Nanobody designs against Gossypium auxin-induced protein 15A

The target is auxin-induced protein 15A from Gossypium, possibly a single domain of it: MSYDDEEGLPLDVPKGHFVVYVGENRSRYIVPISFLSRPEFQSLLHQAEEEFGFDHERGLTIPCEEVVFQSLTSMLR

The starting design is a nanobody: QVQLVESGGGLVQAGGSLRLSCAASGSGVEYGVMGWYRQAPGKQRELVAAITSDGTTEYADSVKGRFTLSRDNAKNTVYLQMNSLKPEDTAVYYCNVILNGVYWGQGTQVTVSS

Predicted structure:
């Protein structure tokens, strides 16, 4: 069993999926790559860019609340 | 710390082809989702193509059939082959990797002349 010190657990991620971090606590979620083409998910990425700016030296956190994210992802299935 | 280096942009005539490269370095990048996004003047950044470490791809509808994304996991490098280019493809193209966050490259300009 891998121990997670600083990064997500890559061994837990199914094929065709990736990890995102959501909200102030940067909670970890595993989502399918098809979300990247979905307008609803693209909107979340745009909100992150507007809230945090375009900073090429720093990654982005999805700024929506976890409960909102969970509801959205259940709809995108 | 994750770093991304894009290359391959430039000026090309409509109908032409271009190949972009993006090399990733840093802890854990071999597990990240790598992709290309583009931003044209006055528009928001949009997905072009993305690929997981296992080779699963996703494309924007506007580029399907014209662009092909591939990944060399030994080099942690992705290649975007862009064929049948149109003036509407003109933009700054940004490589990214999604890992424990989202990390972006500096961008490379692609200009397609009519």
């Amino acid at each position: 069993m891998s121990y997670d010190d600083e990064e997500g657990l890559p061994l837990d991620v199914p094929k065709g999926h990736f990890v995102v971090y959501v909200g102030e606590n940067r909670s970890r979620y595993i989502v399918p790559i098809s979300f990247l083409s979905r307008p609803e998910f693209q909107s979340l990425l745009h909100q992150a860019e507007e809230e945090f700016g375009f900073d090429h030296e720093r990654g982005l956190t999805i700024p929506c609340e976890e409960v909102v994210f969970q509801s959205l992802t259940s709809m995108l299935r | 710390q994750v770093q991304l280096v894009e290359s391959g942009g430039g000026l090309v005539q409509a109908g032409g082809s271009l190949r972009l490269s993006c090399a990733a370095s840093g802890s854990g990048v071999e597990y990240g989702v790598m992709g290309w996004y583009r931003q044209a003047p006055g528009k928001q950044r949009e997905l072009v193509a993305a690929i997981t470490s296992d080779g699963t791809t996703e494309y924007a509808d506007s580029v399907k059939g014209r662009f092909t994304l591939s990944r060399d996991n030994a080099k942690n490098t992705v290649y975007l082959q862009m064929n049948s280019l149109k003036p509407e493809d003109t933009a700054v193209y940004y490589c990214n990797v999604i890992l424990n966050g989202v990390y972006w490259g500096q961008g490379t300009q692609v200009t397609v002349s009519s």

All structures and binding changes here are computational predictions, not laboratory observations. Numbering is sequential along each chain, without an antibody scheme.

The nanobody starts with CDR2 against target Lys15 and Gly16 and the helix carrying Ile33 to Ser37. Binder Val33 and Ile98 share target Phe18, while Tyr31 rests on target Pro10 and Val102 on target Leu60. The framework contributes too: Leu47 lies against target Leu36 and Ser37, and Arg45 and Trp104 make polar contacts with target Glu49. Every swap below is in the binder.

Design 1. Note re Tyr59→Leu/Ile98→Gln: predicted to weaken affinity. The variant finds no reliable binding position. Ile98 in CDR3 sits against target Phe18 and Leu36, whereas Tyr59 in CDR2 only grazes target Ser37. A polar amide may suit that hydrophobic patch poorly, though either swap could be responsible.

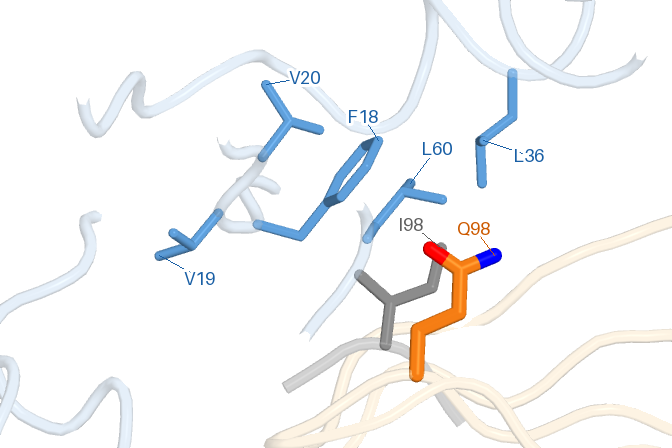
Ile98→Gln near target Phe18, Leu36 and Leu60, with the old side chain gray, the new one orange and target residues blue. Dashes in these pictures mark polar contacts in a single prediction; the description keeps to bonds found in a majority of the models.

Design 2. If Asn100→Val/Val102→Tyr is tested, it should come out behind the starting design. No dependable complex emerges. In CDR3, Asn100 has no lasting target contact and Val102 rests on target Leu60. A tyrosine ring might crowd that spot, but the swaps cannot be separated.

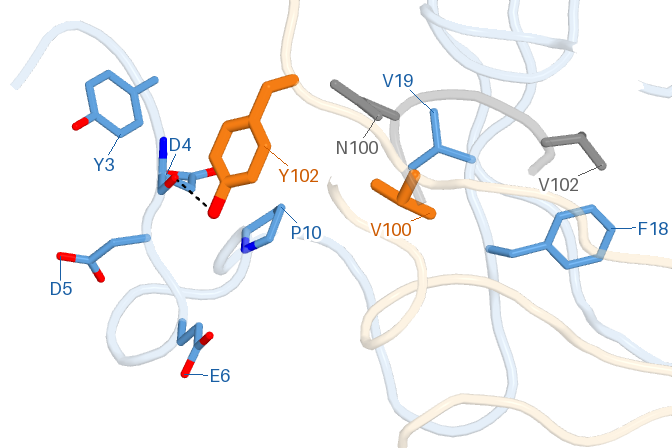
Asn100→Val/Val102→Tyr, with target Tyr3 to Glu6, Pro10 and Phe18.

Design 3. In silico, Tyr59→Trp should lower affinity. The placement of the nanobody becomes uncertain. Tyr59 only brushes target Ser37, so its contacts do not explain the loss; the larger ring may disturb the nanobody itself.

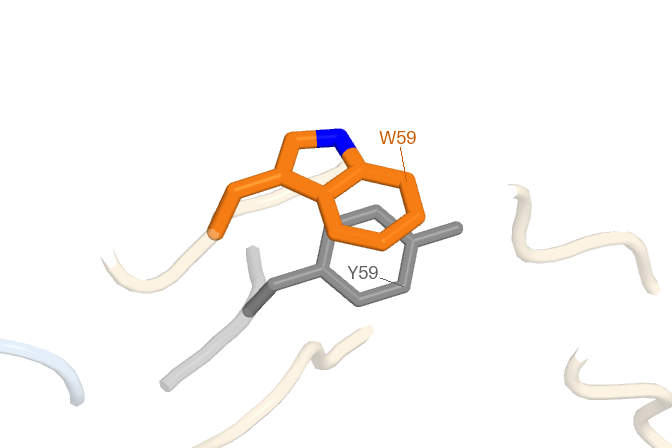
Tyr59→Trp, with no target residue close enough to draw.

Design 4. Note re Glu58→Tyr/Ile98→Met: expected to weaken affinity. There is no trustworthy pose from which to read new contacts. Glu58 in CDR2 lies along target Ile33, Ser34 and Ser37, hydrogen-bonding to the last. Methionine keeps position 98 hydrophobic but is more flexible than isoleucine. Neither swap can be singled out.

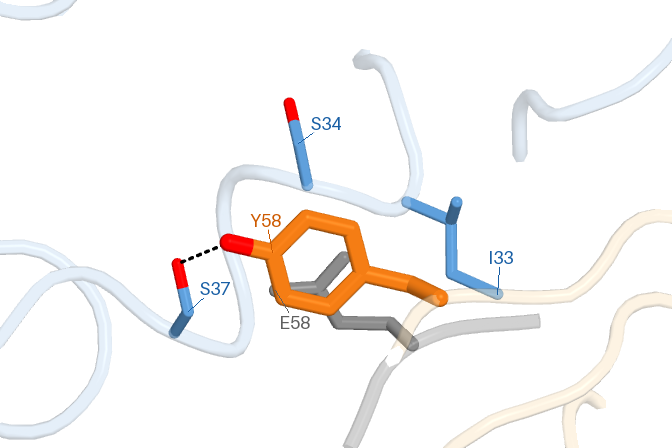
Glu58→Tyr beside target Ile33, Ser34 and Ser37.

Design 5. If Tyr31→Leu/Ile98→Arg/Leu99→Phe/Val102→Lys is tested, it should trail the starting design. The complex is left unresolved. Tyr31 in CDR1 normally meets target Pro10, and Leu99 has no stable partner. The other swaps put positive charges where aliphatic side chains met target Phe18, Leu36 and Leu60, a plausible but unproven cause.

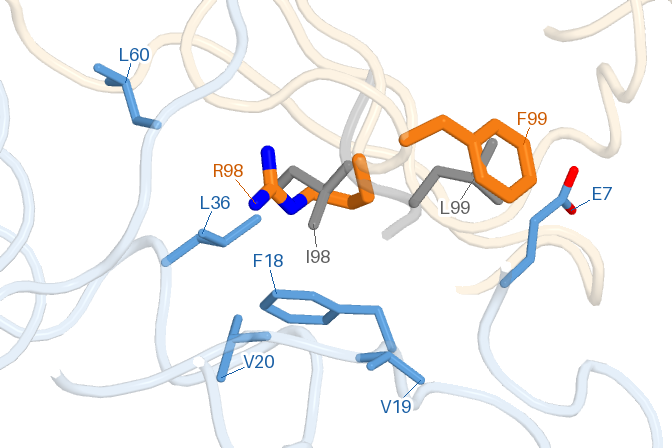
Ile98→Arg/Leu99→Phe laid onto the earlier design's pose, near target Phe18, Leu36 and Leu60.

Design 6. In silico, Asp54→Gln should reduce affinity. The variant does not dock convincingly. Asp54 in CDR2 sits against target Lys15 and hydrogen-bonds to the backbone of Gly16. A short acidic side chain probably suits this lysine-bearing loop better than a neutral amide.

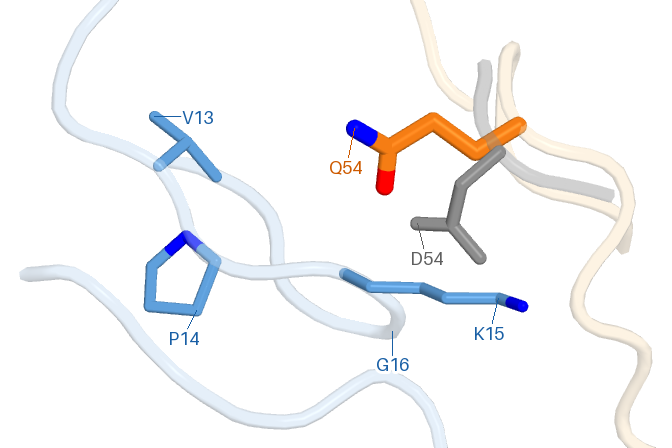
Asp54→Gln beside target Val13, Pro14, Lys15 and Gly16.

Design 7. Note re Thr56→Ala: modelled as weakening affinity. Confidence in the pose is lost. Thr56 in CDR2 rests on target Gly16, whose lack of a side chain lets a partner approach the backbone closely. Alanine, smaller and without a hydroxyl, may leave that surface uncovered.

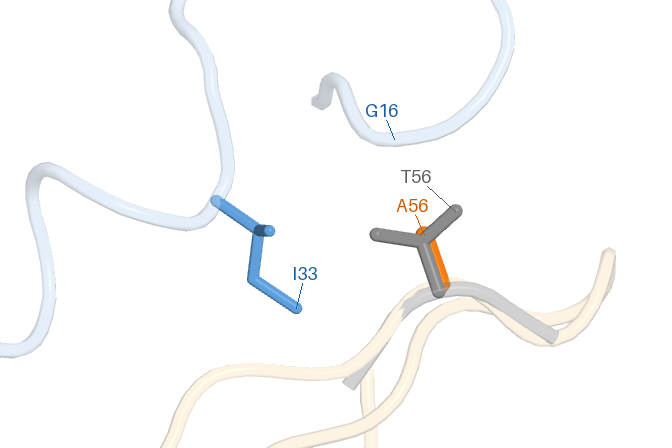
Thr56→Ala near target Gly16 and Ile33.

Design 8. If Ile51→Leu/Asp54→Asn/Tyr59→Asn/Gly101→Val is tested, it should fall behind the starting design. No clear binding mode appears. Ile51, Tyr59 and Gly101 only skim target Ile33, Ser37 and Leu60, respectively. Losing the Asp54 charge beside target Lys15 echoes design 6, although any of the four swaps could contribute.

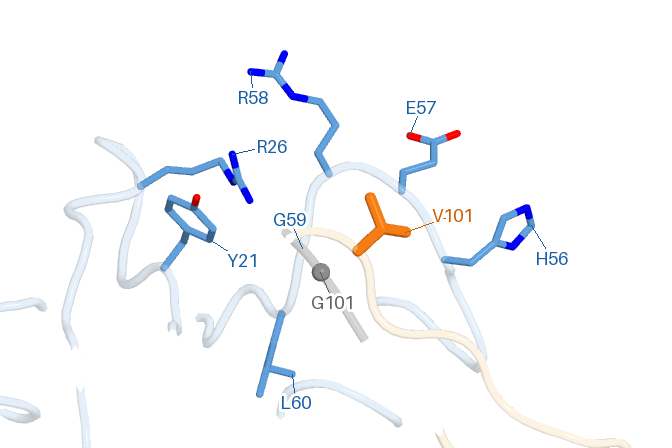
Gly101→Val near target Tyr21, Arg26 and His56 to Leu60.

Design 9. In silico, Ser53→Arg should raise affinity. Ser53 in CDR2 has no persistent contact, and arginine just reaches target Pro10, while binder Ile98 slips off target Leu36. These contacts hardly explain the gain, but a positive charge may complement the target's acidic N-terminal stretch. Arg53 is carried forward.

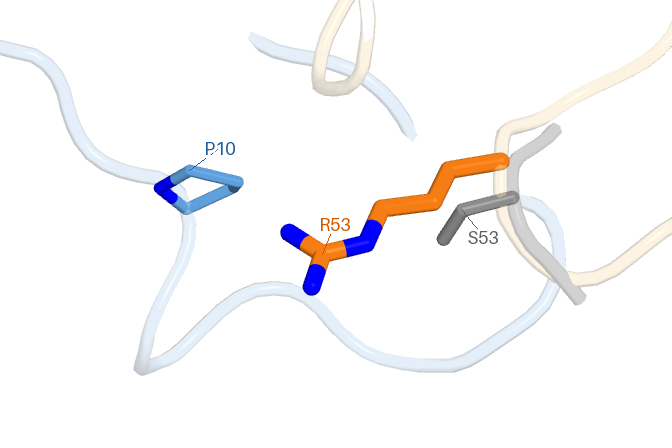
Ser53→Arg beside target Pro10.

Design 10. Note re Glu58→Tyr/Ile98→Leu: predicted to improve affinity over design 9. Tyr58 keeps the contacts with target Ile33, Ser34 and Ser37, hydrogen bond included, and Leu98 reaches target Leu36 as well as Phe18. The nanobody shifts: Thr56 hydrogen-bonds to the target Gly16 backbone, Leu99 forms a backbone-to-backbone hydrogen bond with target Leu60, and Val102 meets target Glu49. Binder Val33 leaves target Ile33, and Trp104 leaves target Phe54. Tyr58 also appeared in design 4, so its partner swap or the Arg53 background seems to matter. Both swaps are kept.

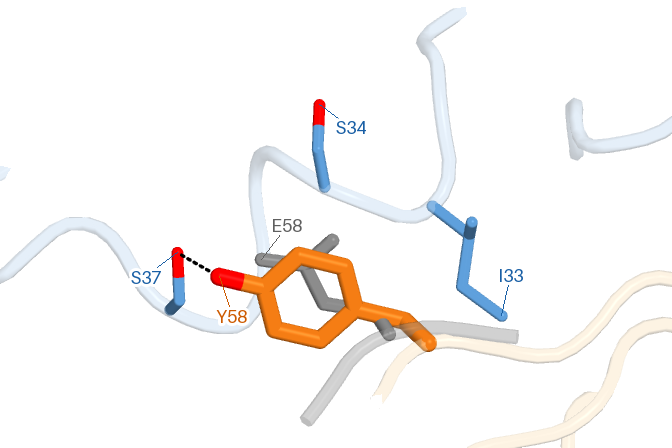
Glu58→Tyr against target Ile33, Ser34 and Ser37.

Design 11. If Thr52→Ser is tested, it should come out about level with the best design so far. Serine still contacts target Gly16 and Ile33, although binder Ala50 loses touch with that isoleucine. The threonine methyl group appears dispensable at this CDR2 position. Design 10 remains the base.

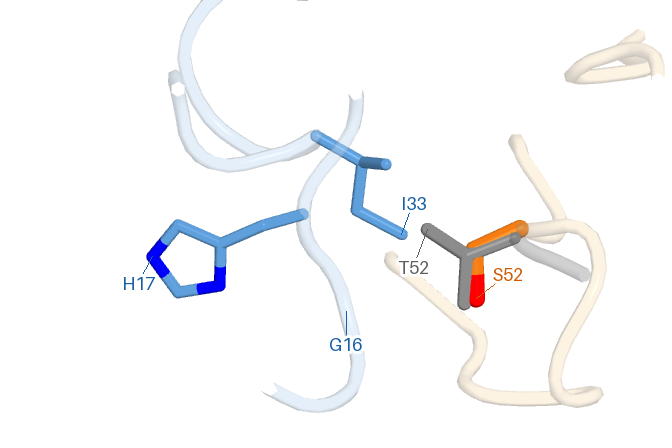
Thr52→Ser near target Gly16, His17 and Ile33.

Design 12. In silico, Tyr58→Asp should lower affinity sharply. Aspartate still touches target Ile33 and Ser34 and hydrogen-bonds to Ser37, but no longer packs against that serine. The hydrogen bond alone seems insufficient: being shorter than either tyrosine or glutamate, aspartate probably covers too little of the helix.

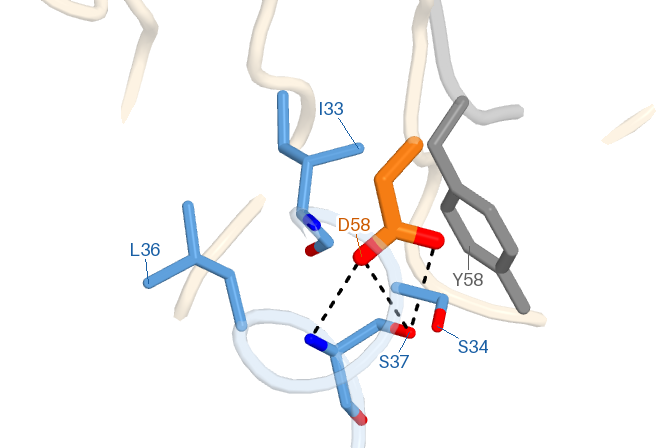
Tyr58→Asp beside target Ile33, Ser34, Leu36 and Ser37.

Design 13. Note re Asn100→Ser: expected to weaken affinity greatly. Both side chains make only glancing contact with target Glu57, Gly59 and Leu60, and serine trades target Phe52 for Phe54 and Thr61. Such faint contacts do not account for so large a drop.

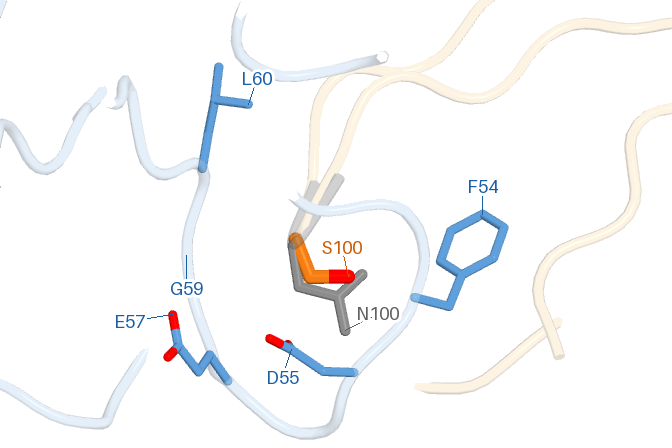
Asn100→Ser near target Phe54, Glu57, Gly59 and Leu60.

Design 14. If Tyr58→Phe/Val102→Leu is tested, it should finish far behind the best design so far. Phenylalanine covers the same helix residues but has no hydroxyl to bond with target Ser37. Leu102 adds target Leu45 to its Glu49 contact, and binder Leu98 moves from target Leu36 to Leu60. The missing hydrogen bond is a reasonable suspect, though the CDR3 rearrangement could matter too.

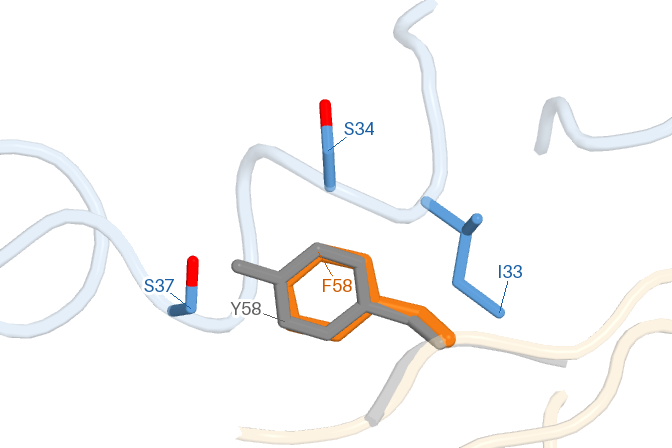
Tyr58→Phe against target Ile33, Ser34 and Ser37.

Design 15. In silico, Tyr31→His should leave affinity about unchanged. In the current pose, Tyr31 lies against target Glu7 and Leu9 and hydrogen-bonds to the Glu7 backbone. Histidine holds none of these contacts, which suggests that they contribute little. Design 10 stays in place.

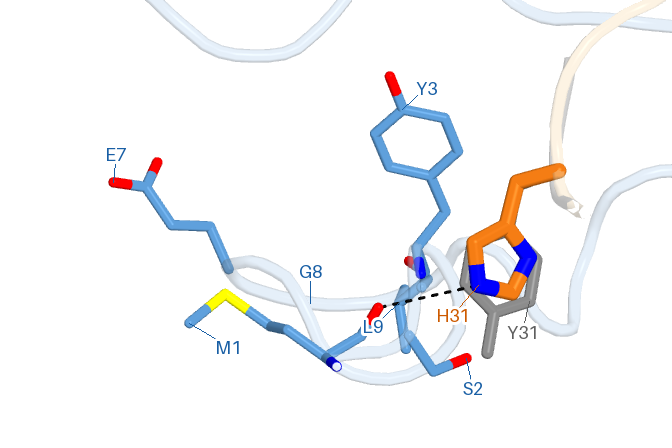
Tyr31→His near target Tyr3, Glu7, Gly8 and Leu9.

Design 16. Note re Glu30→Arg/Met34→Ser/Asn100→Ser/Gly101→Arg: predicted to improve affinity over design 10. CDR1 positions 30 and 34 make no sustained target contact before or after. Ser100 and Arg101 only graze the loop around target Leu60, both losing a light touch on Phe52. Binder Val102 gains target Leu60 and Trp104 settles against target Glu49, while Tyr31 loses target Leu9 and Leu98 loses target Leu36. Added positive charge may suit this acidic target, but no single swap can be credited. Asn100→Ser was costly alone, so its effect is apparently offset or depends on context. All four are carried forward.

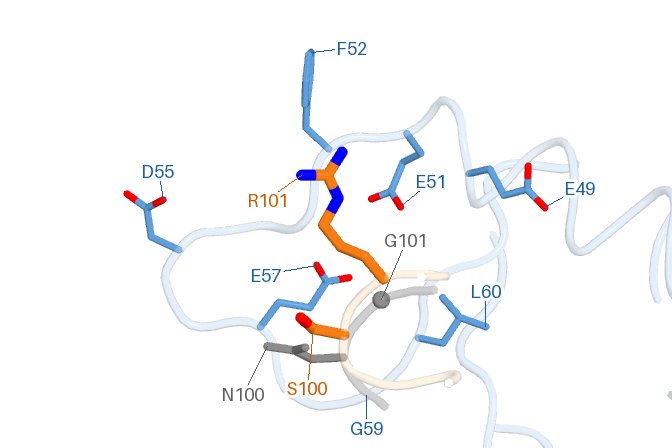
Asn100→Ser/Gly101→Arg near target Glu49, Phe52, Glu57 and Leu60.

Design 17. If Arg53→Lys is tested, it should roughly match the best design so far. Arginine here rests on target Leu9 and hydrogen-bonds to the Gly8 backbone; lysine keeps Leu9 and bonds to the Asp4 backbone instead. Binder Tyr31 picks up target Glu6, and Arg101 target Gly53. Either long, basic side chain seems to serve, and Arg53 stays.

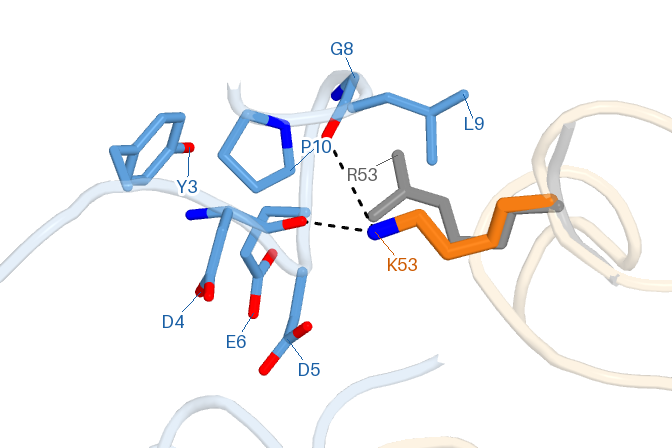
Arg53→Lys near target Asp4, Gly8, Leu9 and Pro10.

Design 18. In silico, Leu98→Gly should cut affinity steeply. The nanobody no longer has a credible pose. Glycine removes the side chain that lies against target Phe18, probably leaving a hydrophobic gap and loosening CDR3. Leu98 is retained.

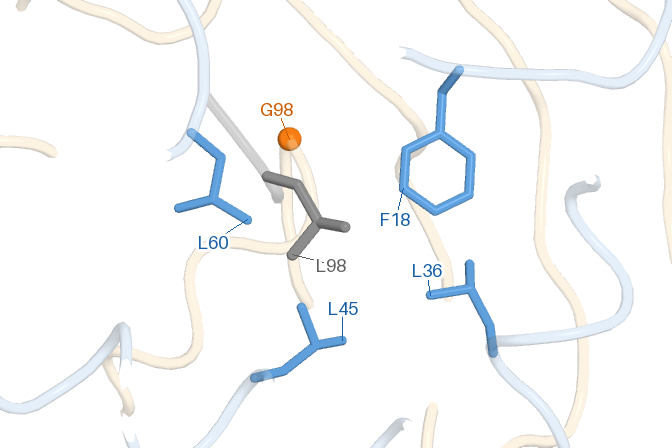
Leu98→Gly laid onto the earlier design's pose, near target Phe18, Leu36, Leu45 and Leu60.

The best design overall is design 16: QVQLVESGGGLVQAGGSLRLSCAASGSGVRYGVSGWYRQAPGKQRELVAAITRDGTTYYADSVKGRFTLSRDNAKNTVYLQMNSLKPEDTAVYYCNVLLSRVYWGQGTQVTVSS

It carries Glu30→Arg/Met34→Ser/Ser53→Arg/Glu58→Tyr/Ile98→Leu/Asn100→Ser/Gly101→Arg. Its predicted binding is far better than that of the starting design, with moderate confidence in the interface.

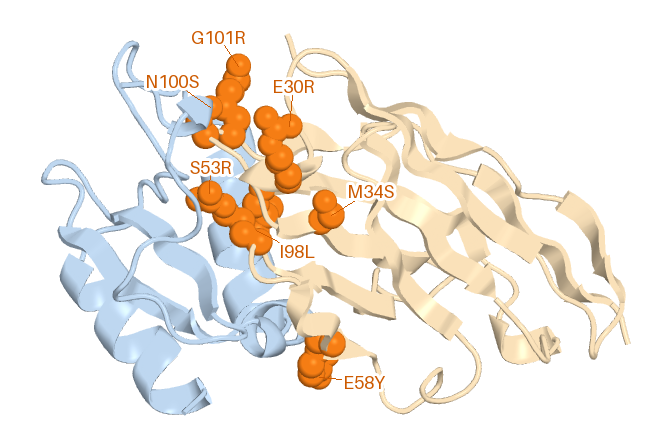
The final complex, with the target pale blue, the binder pale orange and side chains that differ from the start as orange spheres.

For this target, the predictions favor a closely fitted CDR2. That means a small hydroxyl side chain at binder position 52, arginine or lysine at 53 facing the target's N-terminal stretch, and Asp54 and Thr56 against the target Lys15–Gly16 loop. Position 58 does best in designs with tyrosine, which both covers the target helix and hydrogen-bonds to Ser37.

In CDR3, they favor a branched hydrophobic residue at 98, joining binder Val33 on target Phe18. The Leu99 backbone pairs with target Leu60, and Val102 sits against target Glu49 and Leu60. Framework Tyr37, Leu47 and Trp104 extend the modelled interface over target Gln42, Leu36, Ser37 and Glu49, while position 31 tolerates losing its contacts.

The predictions argue against glycine at 98, aspartate at 58, alanine at 56, glutamine at 54, tryptophan at 59, and serine at 100 on its own. Polar or charged residues at 98, larger ones at 102 and phenylalanine at 58 also look unfavorable, though that evidence comes only from combined swaps.